Client: A phenylalanine on one strand of my target lies beneath loops from both chains of my antibody Fv. The target is a YbjN domain-containing protein from Oxalobacteraceae.

Its sequence is: MDANLFTQSETNGLQMRDVSLFDDGSGGSCTLHVQTSPFQAQVVFFFDDPSLSAFVEQLKGLENTLEGQARLGNTYEDPYIRFVGNGMGHVIVDGVLQVSGDHMQRLEFEFRTDQTALGPFIQGLLEVAESNKL

My starting design is: VH: EVQLVESGGGLVQPGGSLRLSCAASGFTVSDYAMHWVRQAPGKGLEWVGAIFPSKGTTNYADSVKGRFTISADTSKNTAYLQMNSLRAEDTAVYYCARAFTPFIRALLAYWGQGTLVTVSS VL: DIQMTQSPSSLSASVGDRVTITCRASQVINILLAWYQQKPGKAPKLLIYAASILQSGVPSRFSGSGSGTDFTLTISSLQPEDFATYYCQQFKMSRVTFGQGTKVEIK

This is the structural model for those sequences.
């Protein structure tokens, strides 16, 4: 079950693929794809703060008002993804992707989109939440 | 430097009781899910149960539910497995394991060396 | 509970062989699958998590693949130290379950 943020630029986008939630409500996982020209990345992304439902409510608020932010990741830590409204019809998507191991890899990214990309992304996340109830 | 050291294994008669300890170092035991996994001689791995962070809720395999109790003592940084009404089929090496992160609670990243429990007349 | 079924239960192989072990989950677990290696007299060691991510210190001849219900562990060129028993484990559910194990023996 996927949630996709497709921008009109085709050079920028964010996709949460194979989203799974843990059965205790503590968080979830996905394969996160980010394209932010000239870079692109694919990493496993685990998240626990806020809850997925709270993240969705933050996104809905951002879609309606273009103010505030929605952040998904770990409390006060990398990696994360974040959506920030500027009050002028634009949404900035930023975050830090990180892979630890013998050699650390880190990508800090940012790109712009608008509220029209948020609707399909929110709908994808709502479908993930509904499928974990069934 | 995460370390887990099990102790308390030994020989016990059927119907008896035994308490296993898992002394933890390099992390605070109450921040992570702590699991017990057993392995009967020559057999595969069988999950026994876990204690989860936050409220300290517990969950158990059906084969031990009602007989085994998992607890933790943060002041001693130790998790425990209390085993009551022991049966011959409980004979196994018992491992404790720590979760990968505080929130990835079912991925068993760090393991102790195990302690042998033998239930025999 | 989610049943994990491994195949084969055992296999014999020579040093340098490509070895493939499969694991099937009774329910969709997406990528929430781990592989463990256990040598005789030792505790299991986490080898691969999230179906395909190698744990630190694991040689690159080990690889994992799969998503959903069907998963594969591959050793591209078997080494003497790889003779062990391998277990898969789902970590989607808090009630952990393991496969029955696959013993890899020297031919």
């Amino acid at each position: 079950m996927d949630a996709n943020l497709f921008t009109q630029s085709e050079t920028n986008g964010l996709q949460m693929r194979d989203v799974s939630l843990f059965d205790d409500g503590s968080g979830g996982s996905c394969t996160l794809h980010v394209q932010t020209s000239p870079f692109q990345a694919q990493v496993v992304f685990f998240f626990d703060d806020p809850s997925l439902s709270a993240f969705v409510e933050q996104l809905k608020g951002l879609e309606n008002t273009l103010e505030g932010q929605a952040r998904l990741g770990n409390t006060y830590e990398d990696p994360y993804i974040r959506f920030v409204g500027n009050g002028m019809g634009h949404v900035i998507v930023d975050g830090v992707l990180q892979v630890s191991g013998d050699h650390m890899q880190r990508l800090e990214f940012e790109f712009r989109t608008d509220q029209t990309a948020l609707g399909p992304f929110i709908q994808g996340l709502l479908e993930v939440a509904e499928s974990n109830k069934l | 430097e995460v370390q887990l050291v099990e102790s308390g294994g030994g020989l016990v008669q059927p119907g008896g009781s035994l308490r296993l300890s898992c002394a933890a170092s390099g992390f605070t035991v109450s921040d992570y899910a702590m699991h017990w996994v057993r392995q009967a001689p020559g057999k595969g791995l069988e999950w026994v149960g876990a204690i989860f962070p936050s409220k300290g809720t517990t969950n158990y395999a059906d084969s031990v539910k009602g007989r085994f109790t998992i607890s933790a003592d943060t002041s001693k940084n130790t998790a425990y497995l209390q085993m009551n009404s022991l049966r011959a089929e409980d004979t196994a090496v018992y491992y404790c394991a720590r979760a990968f992160t505080p929130f990835i609670r079912a991925l068993l990243a760090y393991w102790g060396q195990g302690t042998l429990v033998t239930v025999s007349s | 509970d989610i049943q994990m079924t491994q195949s084969p239960s055992s296999l014999s192989a020579s040093v340098g062989d490509r070895v493939t072990i499969t694991c099937r989950a009774s329910q969709v677990i997406n990528i929430l699958l781990a592989w463990y290696q256990q040598k005789p007299g030792k505790a299991p060691k986490l080898l691969i998590y999230a179906a395909s991510i190698l744990q630190s210190g694991v040689p690159s001849r080990f690889s994992g693949s799969g998503s959903g219900t069907d998963f594969t562990l591959t050793i591209s060129s078997l080494q003497p130290e790889d003779f062990a028993t391998y277990y898969c484990q789902q970590f989607k559910m808090s009630r952990v379950t393991f496969g029955q194990g696959t013993k890899v023996e020297i031919k």

Consultant: That is target Phe46, numbering sequentially along each chain, the antibody's included. Heavy-chain Phe103 and Ile104 and light-chain Phe91 rest against it, and the surrounding target loops offer Phe22 and several aspartates. Every structure and binding effect here is computed, not measured.

Client: What does mutating light-chain leucine 32 to phenylalanine do?

Consultant: Predicted binding is much weaker. Leu32, in CDR-L1, lies against target Phe22, whereas the variant has no reliable placement on the target. Pairing aromatic rings can be favorable, but this spot may lack room for another.

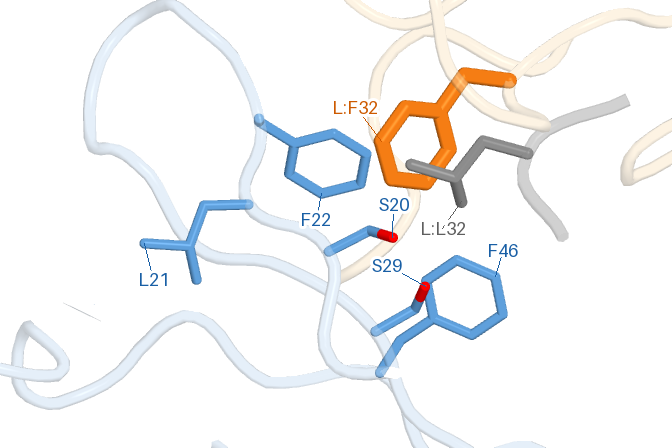
Light-chain leucine 32 to phenylalanine near target Phe22 and Phe46, with the old side chain gray, the new one orange and target residues blue. Dashes in these pictures mark polar contacts in a single prediction; the text goes by what most predictions agree on, which may be fewer bonds.

Client: And light-chain serine 56 to tyrosine?

Consultant: This also weakens predicted binding greatly. Ser56, in CDR-L2, only grazes target Gly101 and Asp102, and with tyrosine the binding arrangement becomes uncertain. A rigid ring may fit poorly beside that loop, though such faint contacts explain little.

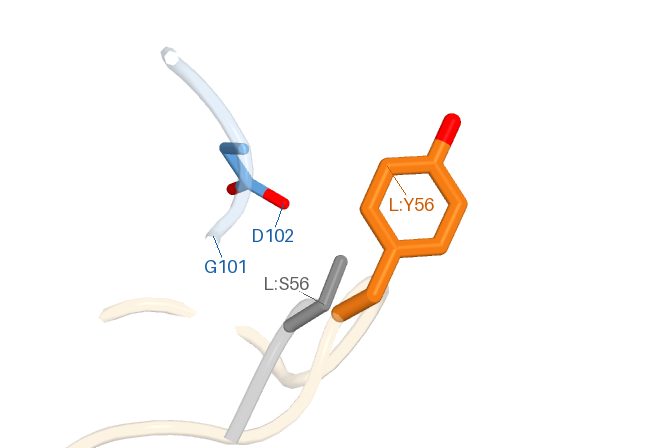
Light-chain serine 56 to tyrosine, beside target Gly101 and Asp102.

Client: How about light-chain asparagine 30 to leucine?

Consultant: Predicted binding is far weaker. Asn30, in CDR-L1, touches target Asp18 and hydrogen bonds to target Ser20; the variant yields no dependable complex. Leucine probably suits this polar patch badly, covering groups that need water or a partner while offering them nothing.

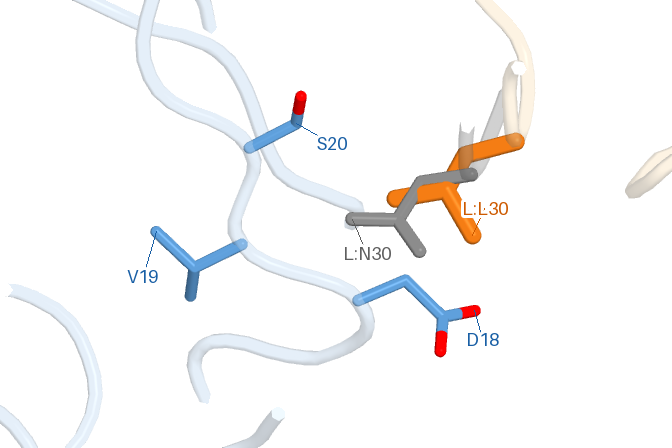
Light-chain asparagine 30 to leucine, near target Asp18, Val19 and Ser20.

Client: Suppose the light chain takes asparagine 30 to valine, leucine 32 to threonine, isoleucine 53 to glutamine and phenylalanine 91 to valine together?

Consultant: The variant is predicted to bind much more weakly. The original residues meet target Asp18 and Ser20, Phe22, Val44 and Phe46, respectively, and their replacements cannot be placed with confidence. Thinning the hydrophobic cover over the target may hurt, but no single mutation can be blamed.

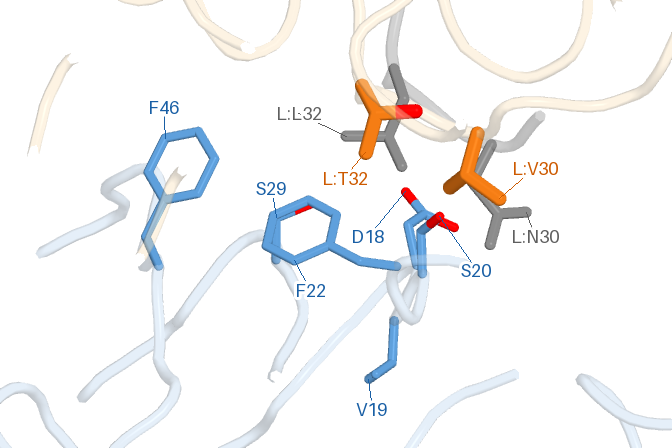
Light-chain asparagine 30 to valine and leucine 32 to threonine, with target Asp18, Ser20, Phe22 and Phe46.

Client: What about light-chain leucine 32 to isoleucine?

Consultant: Again, predicted binding is much weaker. Leucine's contact with target Phe22 gives way to an unsettled complex. Isoleucine is equally large and similarly greasy, but branches closer to the backbone, so shape seems to matter here more than hydrophobicity.

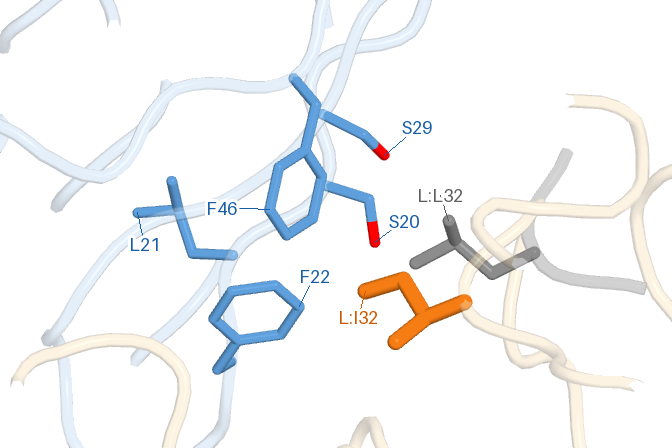
Light-chain leucine 32 to isoleucine, near target Ser20, Phe22 and Phe46.

Client: Can heavy-chain arginine 105 to proline be combined with light-chain leucine 32 to phenylalanine, alanine 50 to serine and serine 94 to asparagine?

Consultant: That gives far weaker predicted binding. In the starting design, Arg105 forms a salt bridge with target Asp24, Leu32 meets target Phe22, Ala50 touches target Val44, and Ser94 hydrogen bonds to target Asp23. The variant has no trustworthy arrangement. Proline cannot make the salt bridge, but Phe32 is already damaging alone, so the other mutations cannot be judged.

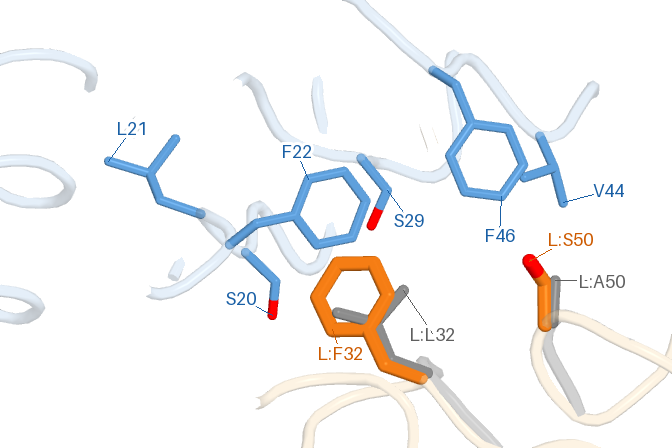
Light-chain leucine 32 to phenylalanine and alanine 50 to serine, laid onto the earlier design's pose near target Phe22, Val44 and Phe46.

Client: What happens with heavy-chain proline 102 to phenylalanine?

Consultant: Predicted binding is much stronger. Pro102, in CDR-H3, makes no lasting contact, while phenylalanine reaches target Asp48, near target Thr75 and Tyr76. The ring plausibly covers surface that proline leaves unused, and removing proline may also relax the loop. This becomes the best design so far, and the next variant builds on it.

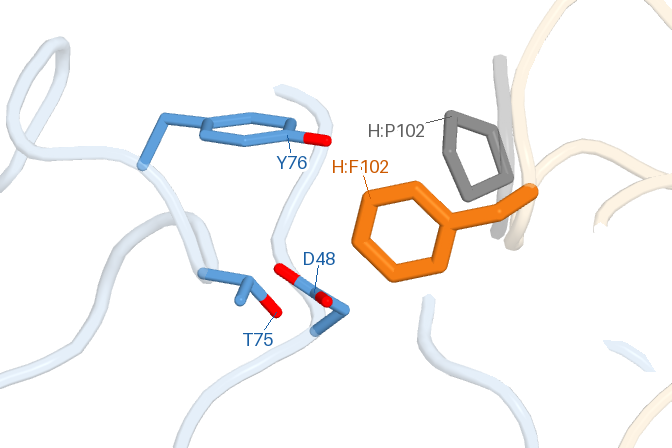
Heavy-chain proline 102 to phenylalanine, with target Asp48, Thr75 and Tyr76.

Client: And heavy-chain isoleucine 104 to tyrosine?

Consultant: Predicted binding becomes far weaker. Ile104 nestles against target Phe22 and Phe46, and with tyrosine no convincing complex emerges. A compact aliphatic side chain complements those rings; a longer one ending in a hydroxyl may crowd them.

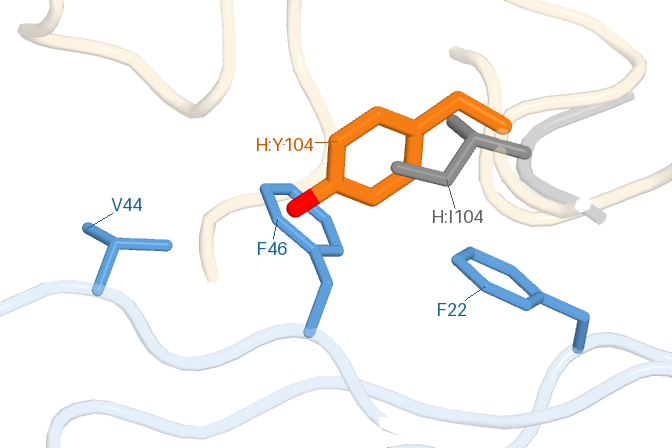
Heavy-chain isoleucine 104 to tyrosine, laid onto the earlier design's pose beside target Phe22, Val44 and Phe46.

Client: How does heavy-chain phenylalanine 103 to glutamine fare?

Consultant: It is much weaker in predicted binding. Phe103 contacts target Phe22, Ser26, Phe46, Phe47 and Asp48, and its backbone hydrogen bonds to that serine. The variant's position on the target is unresolved. Glutamine could in principle keep the backbone bond, so the likelier loss is the broad nonpolar ring among the target's aromatics.

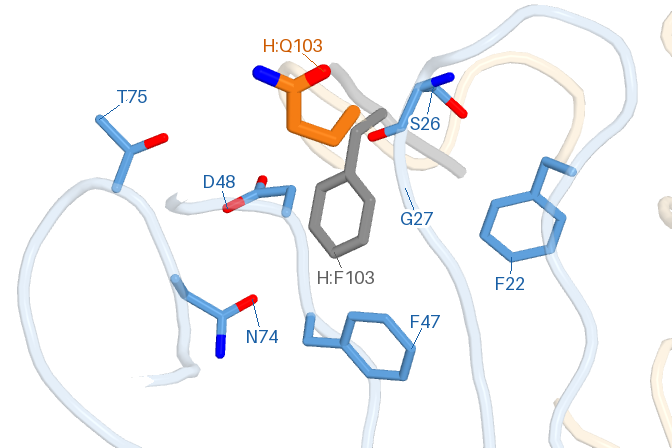
Heavy-chain phenylalanine 103 to glutamine, among target Phe22, Ser26, Phe47 and Asp48.

Client: What about light-chain serine 56 to alanine?

Consultant: Predicted binding is about the same. In the best design so far, Ser56 hydrogen bonds to target Asp102; alanine instead touches target Gly101. The bond seems either worth little or offset by the new contact. Serine stays.

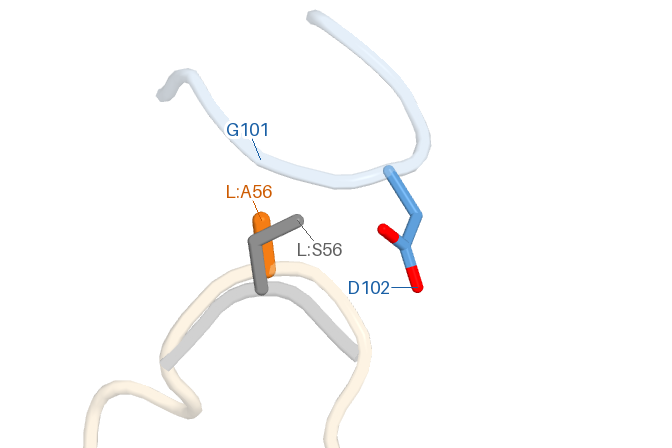
Light-chain serine 56 to alanine, beside target Gly101 and Asp102.

Client: Consider heavy-chain phenylalanine 52 to methionine, isoleucine 104 to valine and arginine 105 to glycine, plus light-chain serine 56 to threonine.

Consultant: Together they make predicted binding much weaker. Val104 still meets target Phe22 and Phe46, but Gly105 gives up the salt bridge to target Asp24 and the contact with target Ser26. Met52 loses a faint touch on Asp24, and Thr56 merely brushes the target instead of bonding to its Asp102. Elsewhere, heavy-chain Phe103 leaves target Phe22, and light-chain Gly57 loses its backbone bond to target Asp102. The missing charge pair is a plausible cause, though it is not isolated.

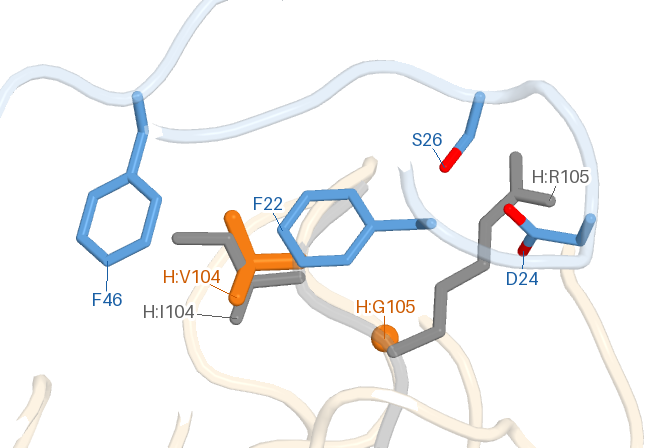
Heavy-chain isoleucine 104 to valine and arginine 105 to glycine, with target Phe22, Asp24, Ser26 and Phe46.

Client: And heavy-chain proline 53 to alanine?

Consultant: Predicted binding is stronger. Neither residue at this CDR-H2 position holds a consistent contact with the target, so contacts do not explain the gain; the loop may simply settle differently. Ala53 joins heavy-chain Phe102 in the best design so far.

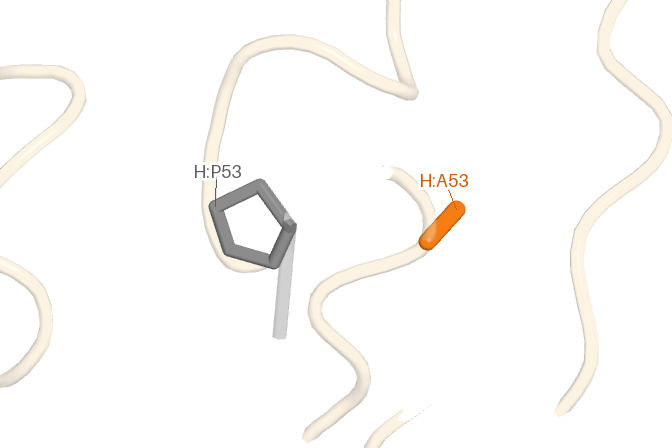
Heavy-chain proline 53 to alanine, with the old binder laid onto the new pose and no target residue close enough to draw.

Client: What does light-chain asparagine 30 to glycine do?

Consultant: It leaves predicted binding essentially unchanged. Asn30 hydrogen bonds to target Ser20 and the backbone of target Asp18, whereas glycine only skims them. Light-chain Lys92 picks up bonds to target Ser20 and the Leu21 backbone, and light-chain Ala50 reaches target Phe46, while heavy-chain Phe102 loses target Asp48. These shifts may cancel out. Since asparagine is dispensable, leucine's earlier penalty probably reflects its greasy bulk. This variant is not carried forward.

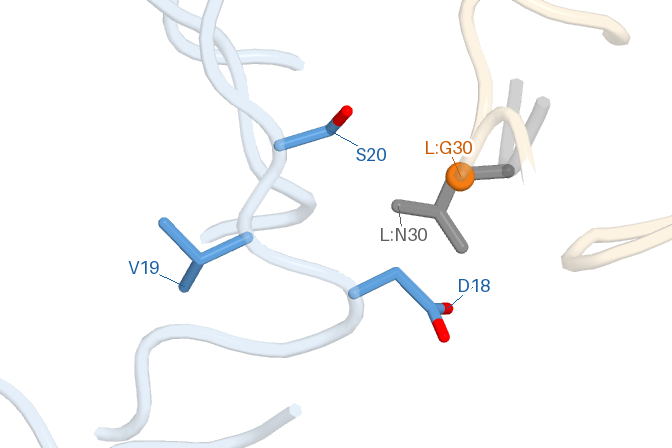
Light-chain asparagine 30 to glycine, near target Asp18, Val19 and Ser20.

Client: What if heavy-chain serine 54 to glycine comes with light-chain asparagine 30 to glycine, leucine 32 to asparagine and serine 56 to arginine?

Consultant: That combination has stronger predicted binding. Asn32 trades leucine's contact with target Phe22 for hydrogen bonds to target Ser20 and Ser29. Gly30 and Arg56 give up their predecessors' hydrogen bonds and only graze the target, and heavy-chain position 54 has no stable contact either way. Light-chain Ile31 gains target Ser29 and Cys30, and light-chain Ala50 gains target Phe46.

Asparagine branches where leucine does, so it may fit where isoleucine and phenylalanine do not, while satisfying nearby hydroxyls. The credit belongs to the whole set, however, and all four mutations enter the best design so far.

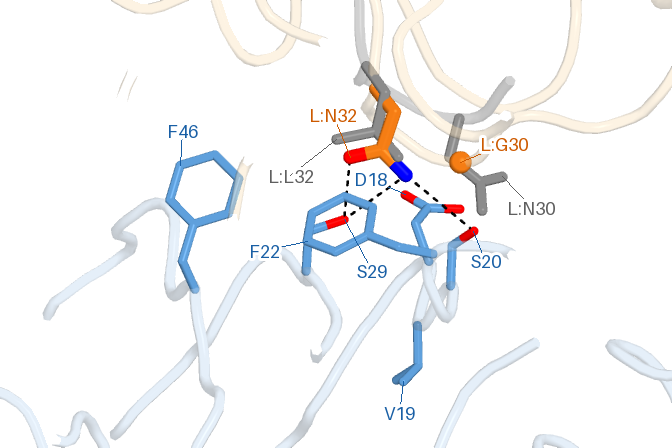
Light-chain leucine 32 to asparagine and asparagine 30 to glycine, with target Asp18, Ser20, Phe22 and Ser29.

Client: How about heavy-chain phenylalanine 102 to methionine?

Consultant: Predicted binding is weaker. Phe102 now spans target Asp48, Thr75 and Tyr76, while methionine keeps only Tyr76. A flat ring seems to cover this patch better than a slim, flexible chain, so phenylalanine stays.

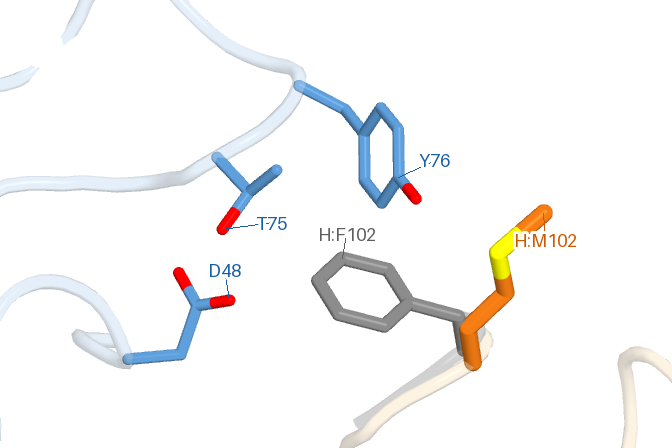
Heavy-chain phenylalanine 102 to methionine, with target Asp48, Thr75 and Tyr76.

Client: Which design comes out best overall?

Consultant: The one with heavy-chain Ala53, Gly54 and Phe102 and light-chain Gly30, Asn32 and Arg56. Its predicted binding is much stronger than the starting design's, and its interface is modelled with confidence.

Its sequence is: VH: EVQLVESGGGLVQPGGSLRLSCAASGFTVSDYAMHWVRQAPGKGLEWVGAIFAGKGTTNYADSVKGRFTISADTSKNTAYLQMNSLRAEDTAVYYCARAFTFFIRALLAYWGQGTLVTVSS VL: DIQMTQSPSSLSASVGDRVTITCRASQVIGINLAWYQQKPGKAPKLLIYAASILQRGVPSRFSGSGSGTDFTLTISSLQPEDFATYYCQQFKMSRVTFGQGTKVEIK

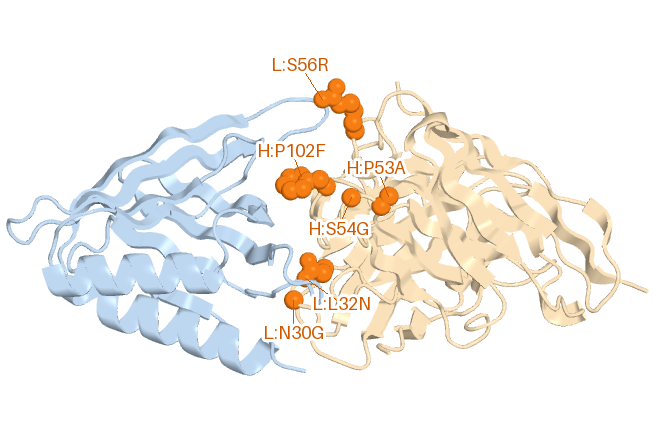
The whole final complex, with the target pale blue, the binder pale orange and side chains that differ from the start as orange spheres.

Client: So what does this target want from a binder?

Consultant: The predictions favor hydrophobic cover over target Phe22 and Phe46: an aromatic ring at heavy-chain 103 and a compact aliphatic side chain at heavy-chain 104, alongside light-chain Phe91. They also favor a ring at heavy-chain 102, reaching toward target Asp48, Thr75 and Tyr76. Light-chain Ile31, Ala50 and Ile53 cover target Val44.

Around that center, the best design supplies polar partners: heavy-chain Arg105 for target Asp24, light-chain Ser94 for target Asp23, and light-chain Asn32 and Lys92 for target Ser20, although none is tested by itself. Light-chain 30 can be asparagine or glycine, and alanine is preferred to proline at heavy-chain 53.

The predictions argue against leucine at light-chain 30, phenylalanine or isoleucine at light-chain 32, tyrosine at light-chain 56 or heavy-chain 104, and giving up the ring at heavy-chain 102 or 103.